# Editing a minibinder against a putative regulatory ligand-binding protein

Our target was a putative regulatory ligand-binding protein from Actinomycetota, related to the C-terminal domain of K+ channels.

Target sequence: MPFDLKQTRLPGVGVKYSFTTVGGSRVTVIQHNDGDREMYVHRRASDDDPAVVLDLRDDEARQLGALLGGAYERPRIVEELEMALGELSIEWVPVPPESPWIGRTLADCAFRARAGVTVIAILREPEPISGAQPDDVVEEGDTLVVVGKAGQVGDFRRLLVETPPPG

Starting binder: HKEREIILDFDPEEYSWKEILIVVAAAVVIFLDKPLSKSQFESLEDFVKDLKDGTFTITDDDGNEVEIEKIVKSDGRLNIIVRQ

A model of the two together, with the target as the first chain:
């Protein structure tokens, strides 16, 4: 069966997410406005009582999400750093082919001002890892290691395929 | 500005020195709120590659400083402490 995530805003509380697994279990997560999570699992979607009830702090939820998500493409130590840092994410972002930002310096790109992300390093195989400098030029084939809030990193990925904004 | 500390405790055989370098560099850049110079990045790389106890300090042009301490624990795990 296809995955069908339902999202319901709970005014004054947060957001509720729910879906049914292929195996017929219902998973419900309530993300409160303060970052705390409640998680419920009903063994079968028709059951009245949950089989599992978890209350998770924001940091515990982020750790569980990383474990469940199988973040094997990133080093596990990155997840430990993210847990220590709270809301920040560190991501490896490939520069898309033909990105309109190719050929600009990091200073000209101004990604912190535009998207709230900081470029830490540029990976340009087979060259040695390079710390990001304002006069470094974005090149095709680069992977940018960035830090920012998770929503901001998503915005940054979109920015890399868009024409530089007006202004 | 604020005193902050990040403690990373991991099995060094699970990671390449490049992966460790990137994570430590990220912590330093976050604490300094500035990119590392090329020479600072290279010095940090040399520090990370050396699997011995040690302390390394990065200071920016404004006099802000971040200390990186490595401790090889008796169980073989590596403890890296990044503090400002």
């Amino acid at each position: 069966m296809p995955f069908d995530l339902k999202q319901t805003r709970l005014p004054g509380v947060g957001v509720k997410y729910s879906f049914t697994t292929v195996g017929g279990s219902r998973v419900t997560v309530i993300q409160h406005n303060d970052g705390d999570r409640e998680m419920y699992v009903h063994r079968r979607a028709s059951d009245d009582d949950p089989a599992v009830v978890l209350d998770l702090r924001d940091d515990e939820a982020r750790q569980l999400g990383a474990l469940l998500g199988g973040a094997y493409e990133r080093p596990r130590i990155v997840e430990e750093l993210e847990m220590a840092l709270g809301e920040l994410s560190i991501e490896w972002v490939p520069v898309p082919p033909e990105s309109p930002w190719i050929g600009r310096t990091l200073a000209d790109c101004a990604f912190r001002a535009r998207a709230g992300v900081t470029v830490i390093a540029i990976l340009r195989e087979p060259e040695p890892i390079s710390g990001a400098q304002p006069d470094d030029v974005v090149e095709e084939g680069d992977t940018l290691v960035v830090v920012g809030k998770a929503g901001q990193v998503g915005d940054f990925r979109r920015l890399l395929v868009e024409t530089p904004p007006p202004g | 500005h604020k005193e902050r500390e990040i403690i990373l405790d991991f099995d060094p055989e699970e990671y390449s020195w490049k992966e460790i370098l990137i994570v430590v560099a990220a912590a330093v850049v976050i604490f300094l709120d500035k990119p590392l110079s090329k020479s600072q990045f290279e010095s940090l790389e040399d520090f990370v590659k050396d699997l011995k106890d040690g302390t390394f300090t990065i200071t920016d042009d404004d006099g802000n400083e971040v200390e990186i301490e490595k401790i090889v624990k008796s169980d073989g795990r590596l403890n890296i402490i990044v503090r400002q």

Nothing was measured in a lab: every structure and outcome was a computed prediction.

## A26R and D33E

The first mutant, A26R with D33E, was predicted to bind far less strongly than the reference, our best design so far, which remained the starting binder. A26 had rested against target I90, and D33 had formed a salt bridge with target R112. The mutant had no reliable pose. Arginine may have been too bulky and charged for that hydrophobic spot, but neither edit was tested alone.

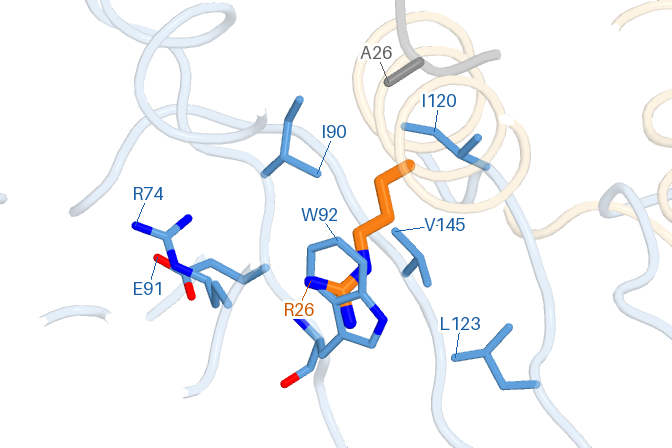
A26R is overlaid on the earlier pose near target I90 and W92, with the old side chain gray, the new one orange and target residues blue. The close-ups each come from a single predicted structure, whose polar contacts are dashed; the text counts only contacts that most of the models share.

## F41W

Once F41W was in the sequence, predicted affinity was higher. In the binder's second helix, phenylalanine had lain against target I129, S130 and G131. Tryptophan kept those contacts and reached target A121, so its larger ring probably covered this surface better. Elsewhere, binder A27 replaced V23 against target L81. This mutant became the reference.

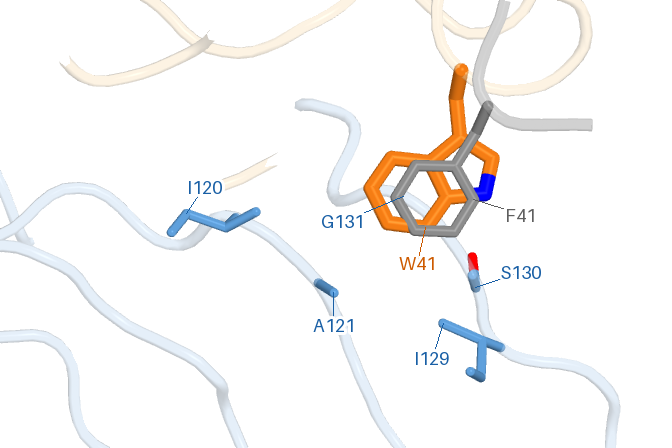
F41W is shown with target A121, I129, S130 and G131.

## D33N and N79D

Computed against the reference, D33N with N79D was positive for binding. Binder loop residue 33 lost its salt bridge to target R112 but kept a backbone hydrogen bond, while position 79 had no steady target contact either way. The contacts did not explain the gain. Both edits were carried forward.

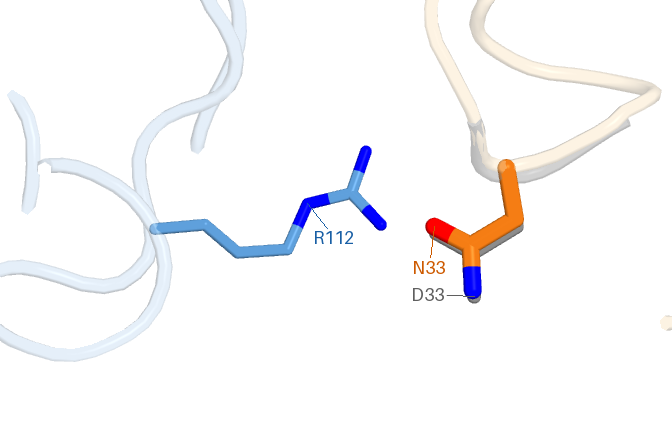
D33N is shown beside target R112.

## Y15T and P35G

The Y15T and P35G mutant was predicted to bind less strongly and was dropped. Y15 had touched target P75 and I77, hydrogen bonding to the latter's backbone, and P35 had leaned on target T118. Neither replacement held a steady contact, suggesting that these two binder loops had lost useful reach.

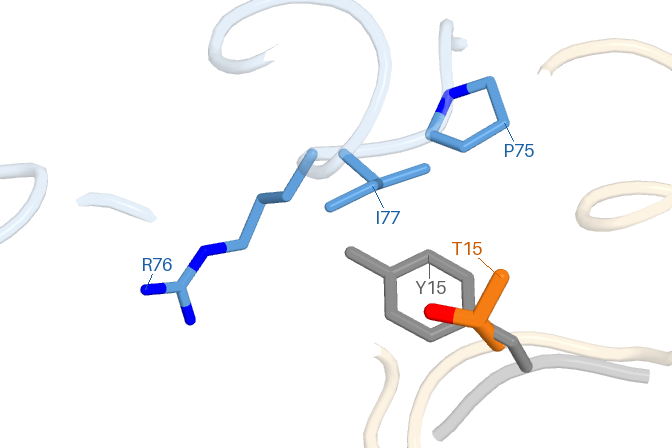
Y15T appears with target P75, R76 and I77.

## F31N and W41Y

With F31N and W41Y in place, expected affinity was much lower, so the reference stood. F31 had only grazed target L85, whereas W41 had covered target A121 and I129 through G131. No dependable pose emerged to show what the more polar replacements did.

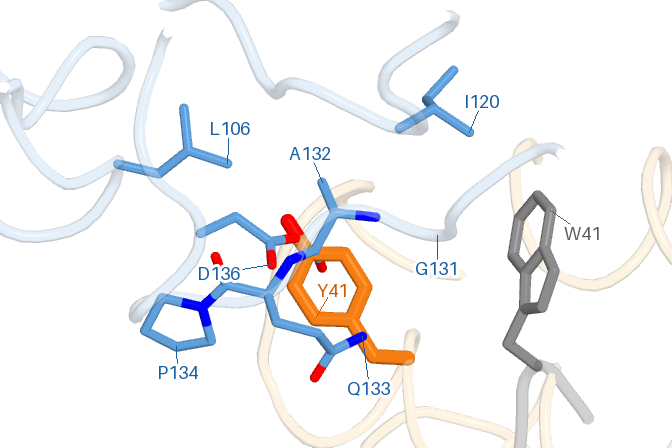
W41Y is overlaid on the earlier pose near target I120, G131 and Q133.

## K34R and S37G

The computed outcome for K34R with S37G was negative for binding, and neither was kept. Before and after, these binder loop positions merely brushed target R112 and Q133, respectively. The contacts left the loss unexplained.

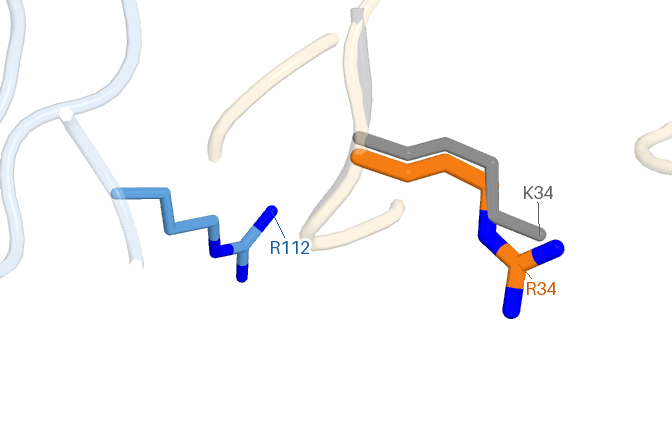
K34R appears beside target R112.

## D9L

Assessed for binding, D9L was predicted to be weaker than the reference and was set aside. Both side chains, on the binder's first strand, hardly reached target I77. However, binder V23 lost target P75 and binder W41 lost target A121, so the effect may have been indirect.

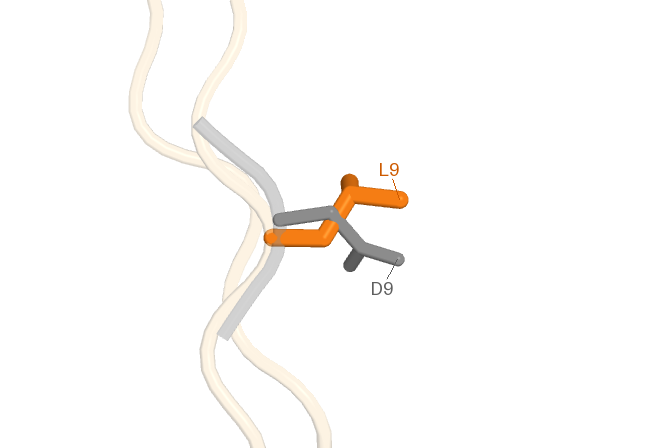
D9L is shown with no target residue close enough to draw.

## P35W

Once P35W was introduced, predicted affinity fell, so proline stayed. Tryptophan traded target T118 for L106, A132, Q133 and P134, plus a hydrogen bond to the target's V119 backbone. But contacts shifted along the binder's first helix, where A26 lost target I90 and A27 lost target L81. Accommodating the big ring may have cost more than its new contacts returned.

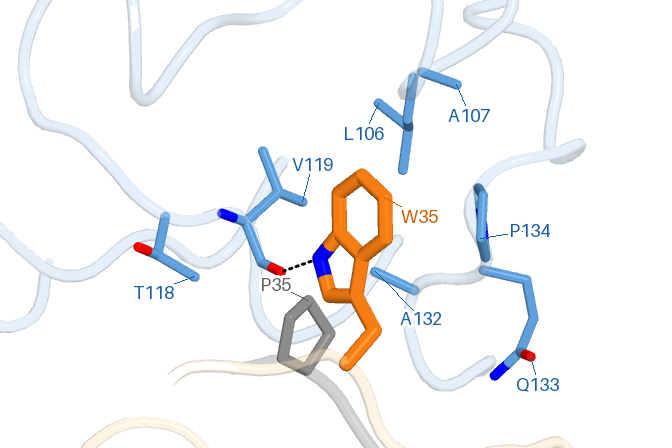
P35W is shown among target L106, T118, V119, Q133 and P134.

## F10H and P35L

Computed against the reference, F10H with P35L was strongly negative for binding and was discarded. F10 had packed against target I77, and P35 against target T118. The mutant could not be placed with confidence. A more polar ring or a looser loop could each have contributed.

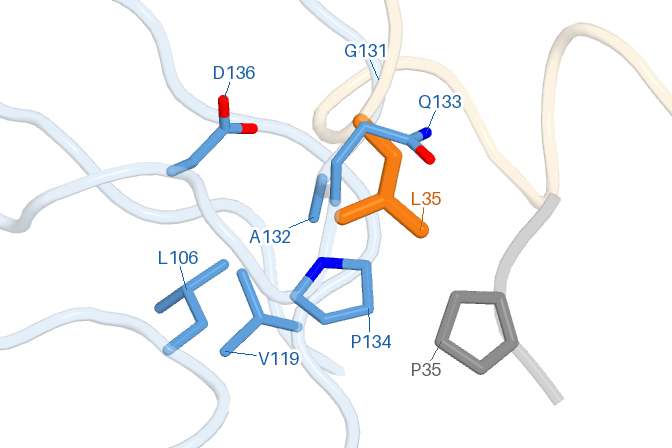
P35L is overlaid on the earlier pose near target L106, V119 and Q133.

## F10K and L36P

The F10K and L36P mutant was predicted to bind far more weakly, leaving the reference unchanged. Lysine kept the contact with target I77 and added a salt bridge to target E80, while proline retained the backbone hydrogen bond to target Q133. Yet binder I6, V23 and A27 each lost a hydrophobic contact, which suggested a poorer overall fit.

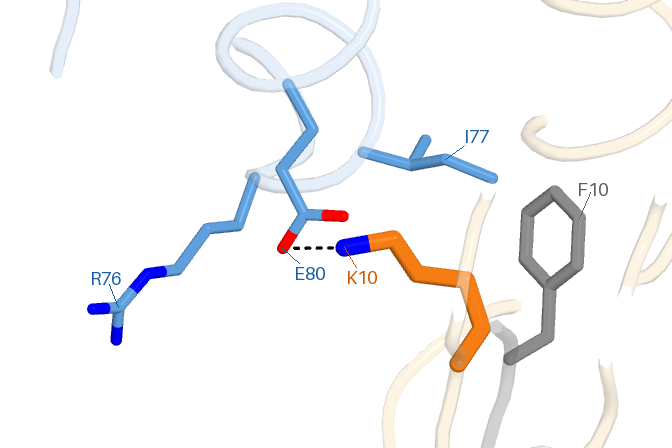
F10K appears with target R76, I77 and E80.

## Y15D and W41H

With Y15D and W41H in the sequence, modelled affinity was far lower, and both were dropped. Y15 had covered target P75 and I77, and W41 the patch around target I129. No reliable pose remained, plausibly because smaller, more polar side chains suited these surfaces poorly.

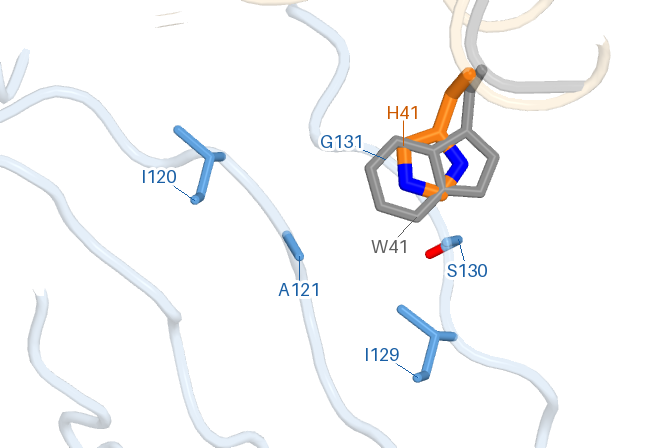
W41H is shown with target A121, I129, S130 and G131.

## V23I and I30V

The computed effect of V23I with I30V was negative for binding, so the reference held. In the binder's first helix, I23 added target V78 to its contacts with P75 and I77. The shorter V30 kept target L85 and L88 but lost I90 and V147, and binder A27 left target L81. This comparison alone could not assign the loss to either edit.

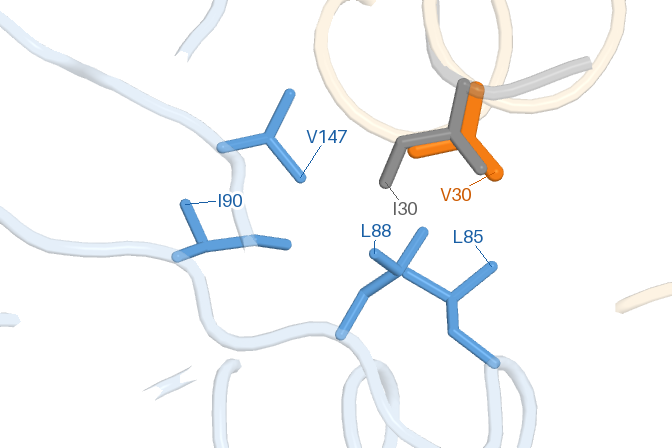
I30V appears with target L85, L88, I90 and V147.

## I6L and V29W

The I6L and V29W mutant was expected to bind much less strongly and was not kept. I6 had touched target L81, A84 and L85, but leucine reached only L81. W29 kept target I120 and added T118 and V147, while binder P35 lost T118. Altered branching at 6 or crowding at 29 may have spoiled the fit.

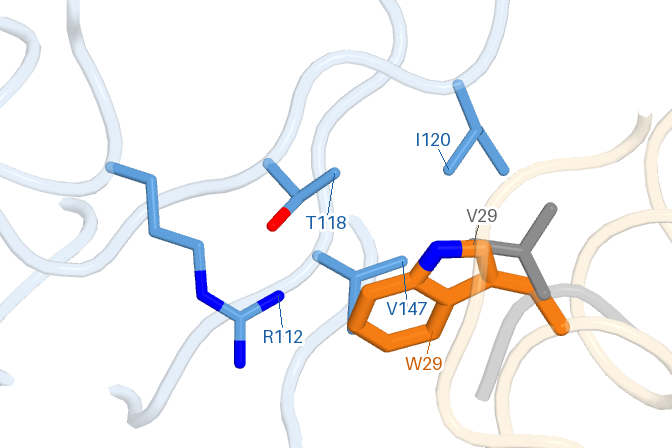
V29W is shown among target R112, T118, I120 and V147.

## L36I and K38S

Once L36I and K38S were in, predicted affinity dropped sharply, and the pair was discarded. Binder position 36 kept its backbone hydrogen bond to target Q133, while position 38 lost its own. That loss may have contributed, though it hardly explained so large a drop.

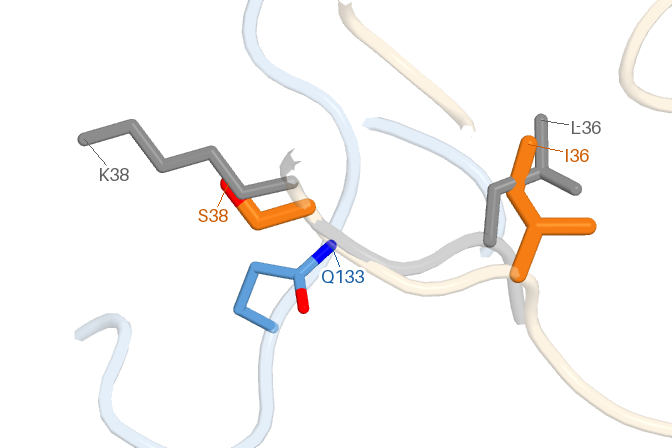
L36I and K38S appear beside target Q133.

## L36A

Computed against the reference, L36A alone was strongly negative for binding, so leucine stayed. The backbone hydrogen bond to target Q133 survived, but binder V23 lost target P75 and I77. Every mutant replacing L36 had kept that bond and fared much worse, suggesting that leucine's side chain helped hold the binder in shape.

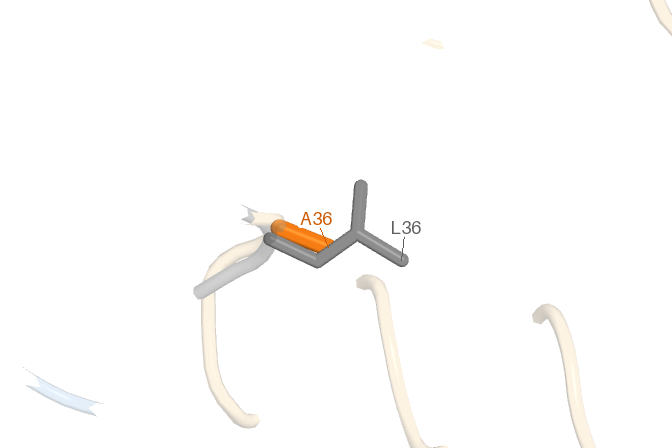
L36A is shown with no target residue near enough to draw.

## K18R and V23N

The K18R and V23N mutant was predicted to bind far less strongly and was set aside. K18 had packed against target I129, which arginine only skimmed. N23 left target P75 and hydrogen bonded to the backbone of target R76 and V78, while binder L8 and F10 slipped off target I77. The new polar bonds apparently did not make up for the disturbed packing.

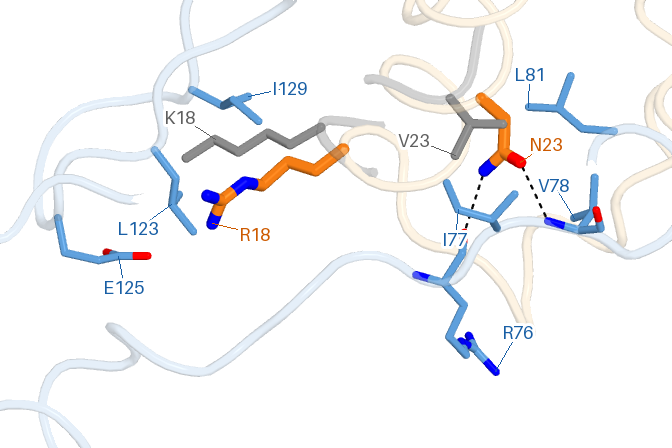
V23N and K18R appear with target R76, I77, V78 and I129.

## I30V and D50N

With I30V and D50N in the sequence, predicted affinity was higher, and this mutant became the reference. V30 lost target I90 but held L85, L88 and, this time, V147. Binder loop position 50 had no steady target contact either way, so the contacts did not explain the gain. Valine had now appeared in both a loss and a gain, suggesting that its companion edit mattered.

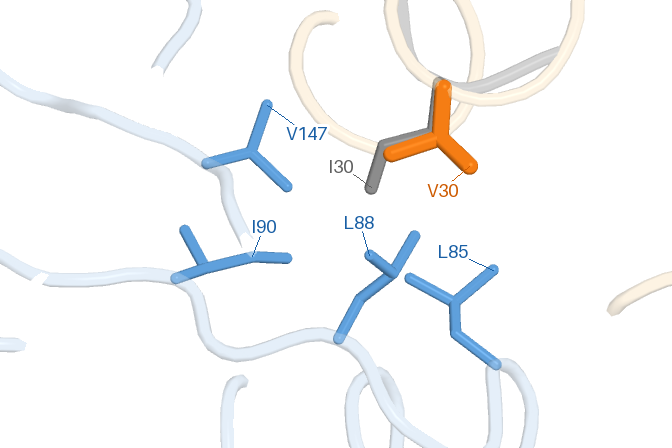
I30V is shown with target L85, L88, I90 and V147.

## What this target wanted

The best design carried I30V, D33N, F41W, D50N and N79D. Its predicted binding was far better than the starting binder's, with a confidently modelled interface.

Final binder: HKEREIILDFDPEEYSWKEILIVVAAAVVVFLNKPLSKSQWESLEDFVKNLKDGTFTITDDDGNEVEIEKIVKSDGRLDIIVRQ

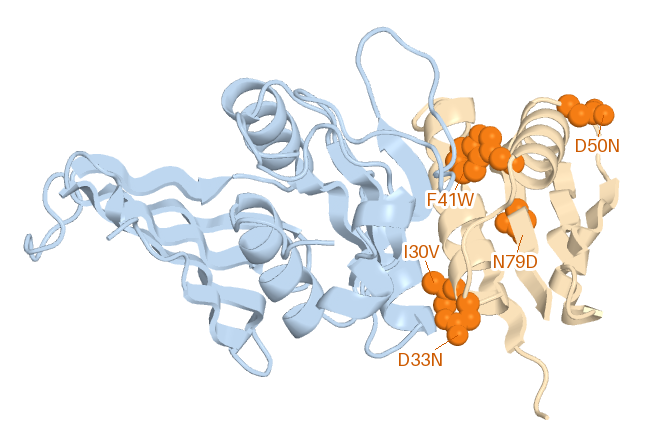
The final complex shows the target in pale blue, the binder in pale orange and the changed side chains as orange spheres.

The predictions favored a closely fitted hydrophobic face. Binder I6, L8, F10, V23 and A27 covered the target's helical stretch from I77 to L85. Binder I22, A26, V29 and V30 offered small or medium nonpolar side chains to target strand residues I90, W92, I120, V145 and V147.

They also favored aromatics at two binder positions: tyrosine at 15, hydrogen bonding to the target's I77 backbone, and tryptophan at 41, over target I129 through G131. F41W was the only gain traced to a single edit. Between the binder's helices, the preferred loop held N33, P35 and especially L36, meeting target R112, T118 and Q133.

The predictions disfavored trimming L36, putting tryptophan at 35 and putting leucine at 9. Paired edits also argued against polar or oversized residues on the hydrophobic face. Extra local contacts often came with weaker predicted binding when packing elsewhere was lost.